# Shaping a nanobody against a DUF4402 protein

The target is a bacterial DUF4402 domain-containing protein, possibly just one domain of it.

Target sequence: MDVRFRVDESLVLQIETPVVDLGMIDPISKEMERRSAIMLTVFANTDWELVVKPSDDFISQNGDVIPINRLSLRVNGEDYVKMERDGVPLLKGGTTPEEGVPVNIDLRLKLTWDDVAGSYSTTLTFTLMRL

The starting binder is a 124-residue nanobody: QVQLQESGGGLVQAGGSLRLSCTVSGRIRSTVTMGWFRQAAGKGREFVAAMYWINGATYHTDSVKGRFTISKDSAKNTMYLQMNSLKPEDTAVYYCAHSRFLDYYMREEKVDNWGQGTQVTVSS

Backbone model:
């Protein structure tokens, strides 16, 4: 008697922090850091890469622009990496334990005196891709 | 750069115990997998056990499960392999391994850094 079955590939990204508000930032300080700003968990039974991409530069409601490369990300205490308009890779791996792989992201934002006062936002999209 | 040095190998009777140590010099980043491989004479290097450094989650191959335990002391930058109920077939050179590829079990081709190896010999 033969016993046959298939195991499907599974690749799941859980996001615990849908909104990050860095608050009011004085440009004289020139820099703001938010530790544990974004918390994710990866579950996989296949090889994967996690990437992040912004929707645009930081745009104010008045149309003022702060370039996205003013934002840097640090994954799980690694080194800071500048965000790019086309996105940046964060991590890669294979099969995870049942509890998943935690991904803790610190954010760092640089401002200059020349930045126009306003309320700025962007959307970060995290994509978990099969390798 | 990460540099790895094993210690604790030796000759032991079947049924005995040994604890291997892997001391890591340089900075261990949290998003790595650390592990142990072994190579018996005339054979390829095979995976034994691994640990995600960030949360301590571990994996052991079936042949050592229940007998070997991987652990760490983060303050000393040291990973351990506690080897109990040793069998002659556990005789091998044991290697410490480090990888930035986050695998629940390590694959040899994904390893970034190897130690020099430590001989474990189990006599009957």
């Amino acid at each position: 008697m033969d016993v046959r079955f298939r195991v499907d590939e599974s690749l799941v990204l859980q996001i615990e922090t849908p909104v990050v508000d860095l608050g009011m930032i004085d440009p004289i300080s020139k820099e703001m850091e938010r530790r544990s700003a974004i918390m994710l968990t990866v579950f996989a039974n296949t090889d994967w890469e996690l990437v992040v991409k912004p929707s645009d530069d930081f745009i104010s409601q008045n149309g003022d622009v702060i370039p996205i490369n003013r934002l840097s990300l640090r994954v799980n205490g690694e080194d800071y990496v500048k965000m790019e308009r086309d996105g940046v890779p964060l991590l890669k791996g294979g099969t995870t334990p049942e509890e998943g792989v935690p991904v803790n992201i610190d954010l760092r934002l640089k401002l200059t005196w020349d930045d126009v006062a306003g309320s700025y936002s962007t959307t970060l999209t995290f994509t978990l891709m099969r390798l | 750069q990460v540099q790895l040095q094993e210690s604790g190998g030796g000759l032991v009777q079947a049924g005995g115990s040994l604890r291997l140590s892997c001391t890591v010099s340089g900075r261990i980043r949290s998003t790595v997998t650390m592990g142990w491989f072994r190579q018996a004479a005339g054979k390829g290097r095979e995976f034994v056990a691994a640990m995600y450094w960030i949360n301590g989650a571990t994996y052991h191959t079936d042949s050592v499960k229940g007998r070997f335990t991987i652990s760490k002391d983060s303050a000393k930058n040291t990973m351990y392999l506690q080897m109990n109920s040793l069998k002659p077939e556990d005789t091998a050179v044991y290697y410490c391994a480090h990888s930035r590829f986050l695998d629940y079990y390590m694959r040899e081709e994904k390893v970034d850094n190897w130690g020099q190896g430590t001989q474990v010999t189990v006599s009957s």

Numbering runs sequentially along each chain, without an antibody scheme. Every structure and verdict here comes from computation, and none has been measured.

The nanobody sits on the target with all three CDR loops. CDR1 faces an acidic target loop, N76 to D79. CDR2 lies against target P97, V101 and P102. CDR3 follows the target's L91–G93 strand into the next loop, pairing backbone with backbone, while binder R107 forms a salt bridge with target D47.

Each variant is compared with the parent sequence, the best design so far. All swaps are in the binder.

## CDR2, CDR3 and the start of CDR1

Problem: What does Y52G do in CDR2?

Solution: It is predicted to bind worse. The tyrosine hydrogen-bonds to the backbone of target T95 and rests against target P97 and V101. With glycine, the model finds no reliable placement for the binder. Removing the side chain probably leaves a gap and loosens the loop.

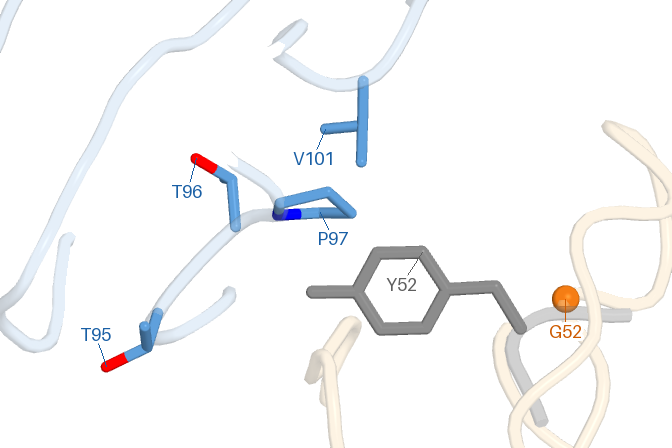
Y52G near target T95, P97 and V101, with the old side chain in gray, the new residue in orange and the target in blue. These views use one predicted model apiece and draw its polar contacts as dashes; the discussion ignores those that don't recur across predictions.

Problem: How does R27S in CDR1 fare together with L102Q in CDR3?

Solution: The calculation strongly disfavors the pair, and the docking becomes uncertain. In the parent, R27 bonds to target G77's backbone and forms a salt bridge with target D79. Binder L102 touches target L91 and pairs with the backbone of target K92 and G94. Either the lost charge or the new polarity beside a leucine could be responsible.

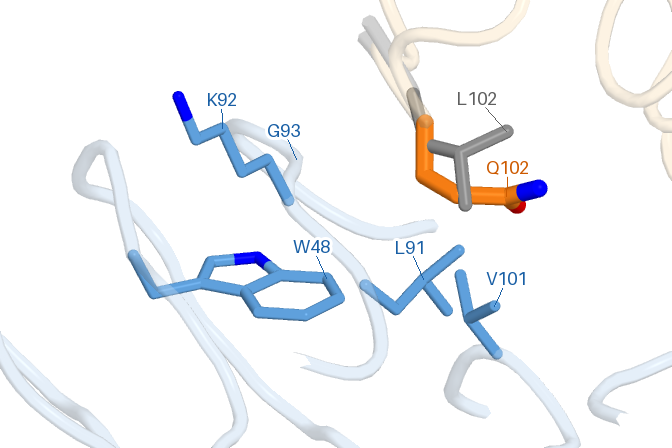
L102Q among target W48, L91, K92 and V101.

Problem: What follows from F101Y in CDR3?

Solution: Predicted binding is worse. The phenylalanine lies over target D47, K92, G93 and G94, where the glycines leave room for a flat ring. Tyrosine adds hydrogen bonds to D47 and the G93 backbone but loses G94. The new bonds may not repay the cost of taking a hydroxyl out of water.

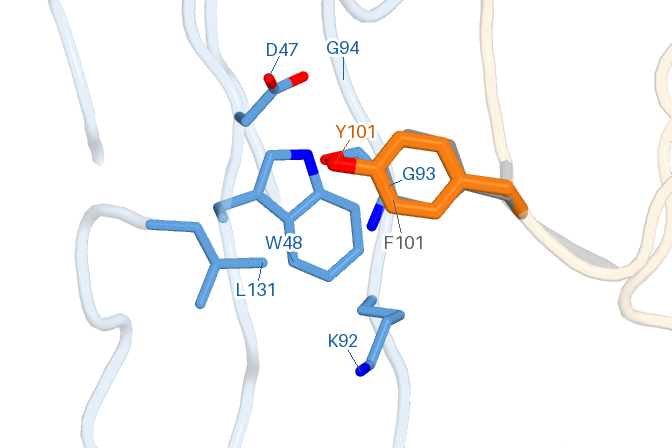
F101Y beside target D47, K92, G93 and G94.

Problem: And F101L at the same position?

Solution: This variant is predicted to bind far worse. The ring's contacts with target D47 and K92–G94 give way to a complex that cannot be modelled with confidence. Leucine is also hydrophobic, so the site seems to need phenylalanine's flat shape as well.

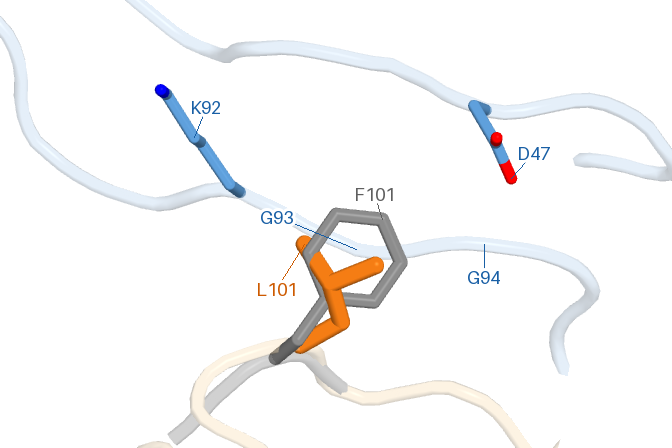
F101L with target D47 and K92 to G94.

## CDR1 and the acidic loop

Problem: What is the effect of T31N in CDR1?

Solution: The calculation strongly favors it. Threonine hydrogen-bonds to target E78 and touches target L91. Asparagine keeps both partners and adds hydrogen bonds to target N76 and the V75 backbone, while its own backbone bonds to E78. Binder S30 also settles against N76. An amide can both donate and accept hydrogen bonds, which likely suits this polar loop. T31N joins the parent sequence.

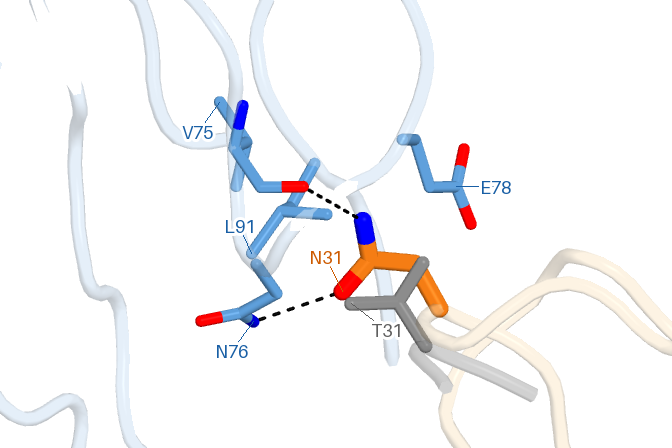
T31N among target V75, N76, E78 and L91.

Problem: How does N31L perform alongside Y104S in CDR3?

Solution: Predicted binding is far worse. Leucine touches target V75, N76, E78 and L91 but makes none of asparagine's hydrogen bonds. At binder 104, serine keeps the backbone pairing with target T95 and adds a bond there, but gives up tyrosine's contact with target T96 and P97. Binder L102 also loses target L91. Either swap could account for the drop.

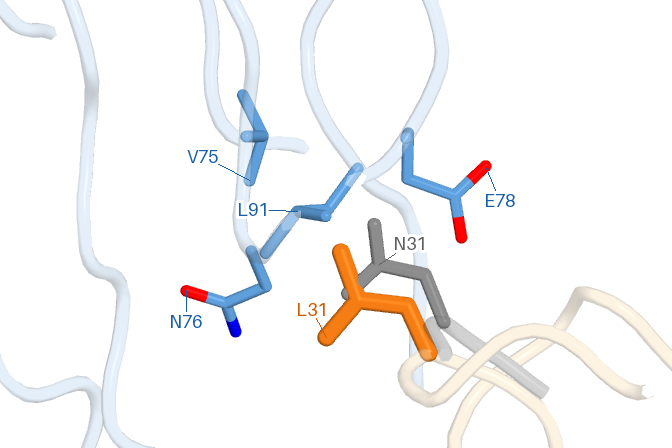
N31L beside target V75, N76, E78 and L91.

Problem: Does R29F in CDR1 change the prediction?

Solution: The calculation is about indifferent, and the parent stays. Phenylalanine leans on target E78 as arginine does, but cannot form the salt bridge with target D79. That bridge apparently contributes little, perhaps because water competes for it.

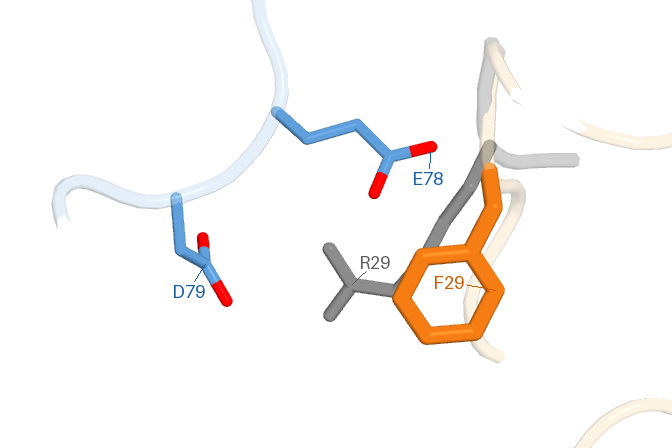
R29F next to target E78 and D79.

## CDR1 and CDR3 across the site

Problem: What comes of combining S30R with L102Y?

Solution: The combination is heavily disfavored by the calculation. Arginine keeps the backbone bond to target E78 but loses serine's hold on target N76. Tyrosine retains leucine's backbone pairing and contact with target L91, and reaches target V101. Meanwhile, binder N31 loses a hydrogen bond to E78, and binder R100 its salt bridge there. Either larger side chain might be disturbing this network.

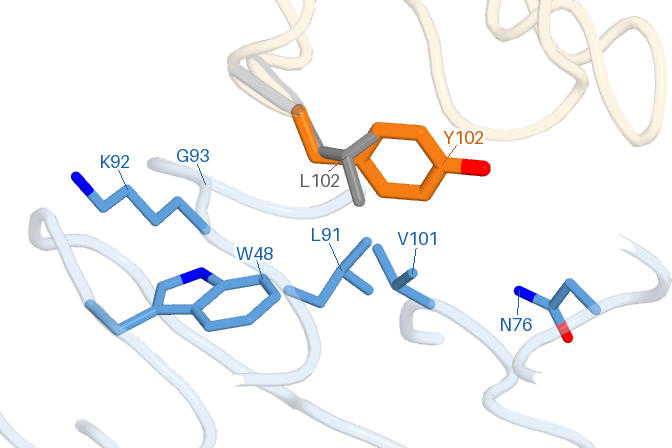
L102Y near target W48, L91, K92 and V101.

Problem: How do R29L and F101E fare together?

Solution: They are predicted to bind far worse. Leucine stays against target E78 without the bridge to target D79. Glutamate keeps only target K92 from the ring's contacts, and CDR2 loses its links to target T95 and P102. Since R29F changes little, suspicion falls on the negative charge placed near target D47, though F101E is not tested alone.

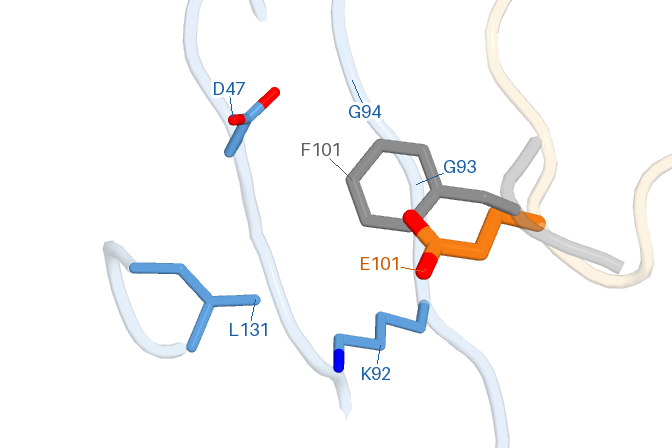
F101E with target D47, K92, G93 and G94.

Problem: What happens with N31G plus Y104P?

Solution: The calculation ranks this variant far below the parent. Glycine retains only asparagine's backbone bond to target E78. Proline touches target P97 but loses T96 and the pairing with T95; it has no backbone NH to donate. New contacts elsewhere, binder Y59 with target P97 and binder F101 with target L131, evidently do not compensate.

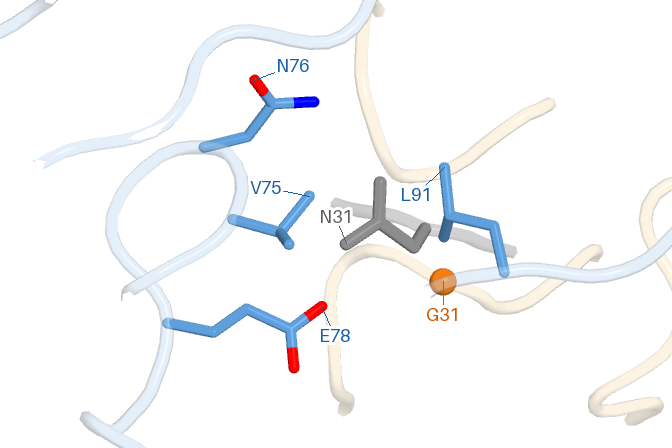
N31G near target V75, N76, E78 and L91.

Problem: What do R100H and D103Q do in CDR3?

Solution: Together they are predicted to bind worse. Histidine gives up arginine's salt bridge with target E78 and only grazes target K92. Glutamine removes a negative charge near target D47 but merely brushes target G94 and T95. The lost bridge may outweigh any relief from repulsion.

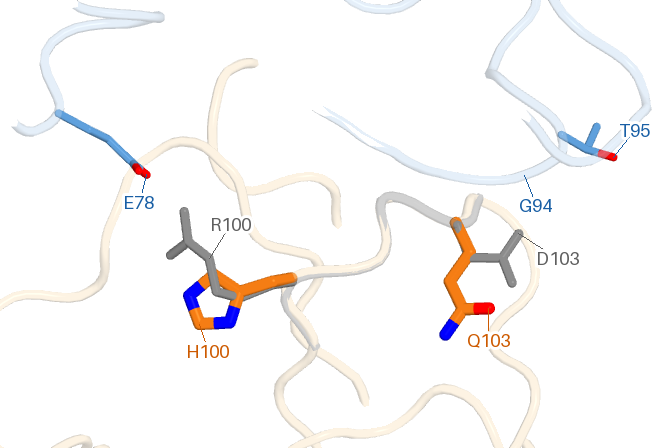
D103Q and R100H with target E78, G94 and T95.

Problem: What is the verdict on L102F with Y105F in CDR3?

Solution: The pair is strongly disfavored by the calculation. Binder F102 keeps leucine's contacts and adds target V101, while F105 sits closer to target T95 than tyrosine does. Elsewhere, binder I54 loses target P102, and binder R100 its bridge to target E78. That bridge also disappears in the L102Y variant, hinting that a ring here shifts CDR3, though neither swap is isolated.

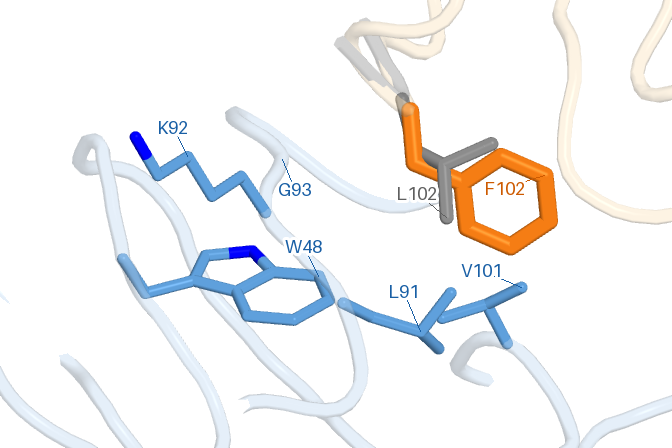
L102F among target W48, L91, K92 and V101.

Problem: How does N31S compare in CDR1?

Solution: It is predicted to bind worse. Serine still hydrogen-bonds to target N76 and E78, but loses the bond to target V75's backbone and the close fit against N76, E78 and L91. Binder R27 gains contact with E78, yet this is not enough. Asparagine's reach seems to matter along with its polarity.

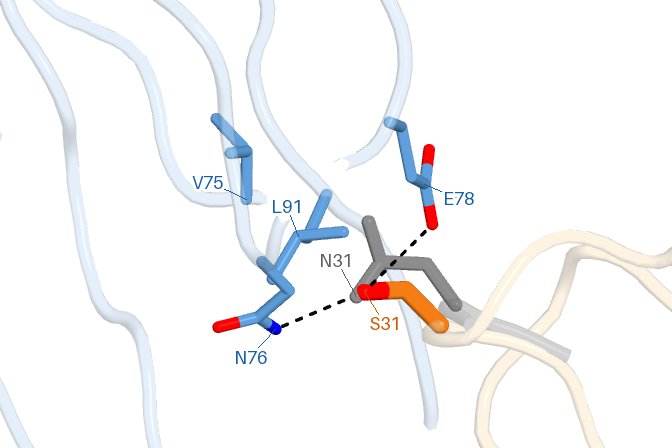
N31S beside target V75, N76, E78 and L91.

## Around target P97

Problem: What does Y52L do in CDR2?

Solution: The calculation favors it. Leucine keeps the contact with target P97 while dropping target V101 and the hydrogen bond to target T95, so the contacts alone do not explain the gain. Taken with Y52G, it suggests that this position needs some nonpolar bulk but no ring. Y52L enters the parent sequence.

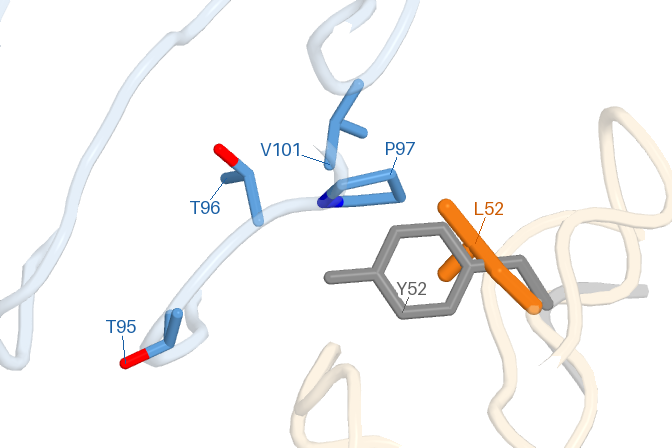
Y52L near target T95, P97 and V101.

Problem: How do Y104L and Y105K fare in CDR3?

Solution: The pair is predicted to bind better. Leucine keeps the backbone pairing with target T95 and the contact with target P97, losing T96. Lysine lies against T95, as tyrosine does. Nearby, binder L102 gains target W48 and binder D103 gains target G94, so CDR3 may be seated more closely. The credit cannot be divided, and both swaps are kept.

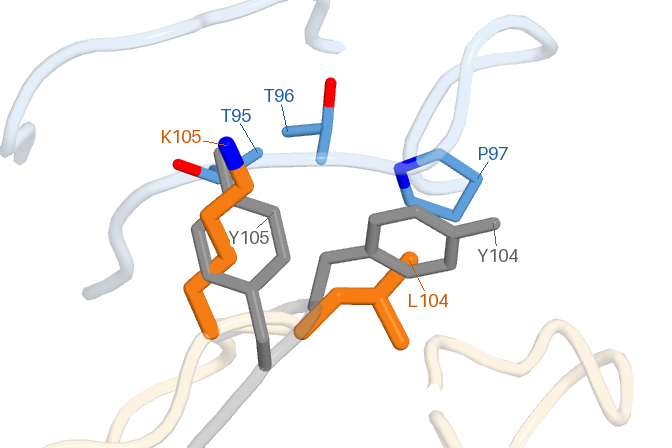
Y104L and Y105K with target T95, T96 and P97.

## What this target wants

The best design carries T31N, Y52L, Y104L and Y105K. It is predicted to bind far better than the start, with a confidently modelled interface.

Final sequence: QVQLQESGGGLVQAGGSLRLSCTVSGRIRSNVTMGWFRQAAGKGREFVAAMLWINGATYHTDSVKGRFTISKDSAKNTMYLQMNSLKPEDTAVYYCAHSRFLDLKMREEKVDNWGQGTQVTVSS

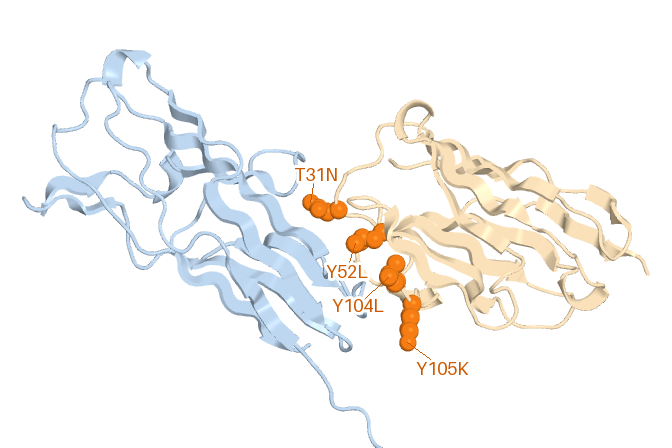
The final complex, with the target in pale blue, the binder in pale orange and the changed side chains as orange spheres.

At the target's acidic loop, the predictions favor asparagine at binder 31, long and polar enough to bond with target V75, N76 and E78. Binder S30 and R100 support it, while binder 29 tolerates losing its charge.

Along the target's strand, they favor phenylalanine at binder 101 and leucine at 102, with the CDR3 backbone free to pair with target K92, G94 and T95. Against target P97, they favor leucine at binder 52 and, together with lysine at 105, leucine at 104.

The predictions argue against glycine at binder 52, serine or threonine at 31, and tyrosine or leucine at 101. Paired swaps also cast doubt on an acid at 101, rings or glutamine at 102, and serine or proline at 104.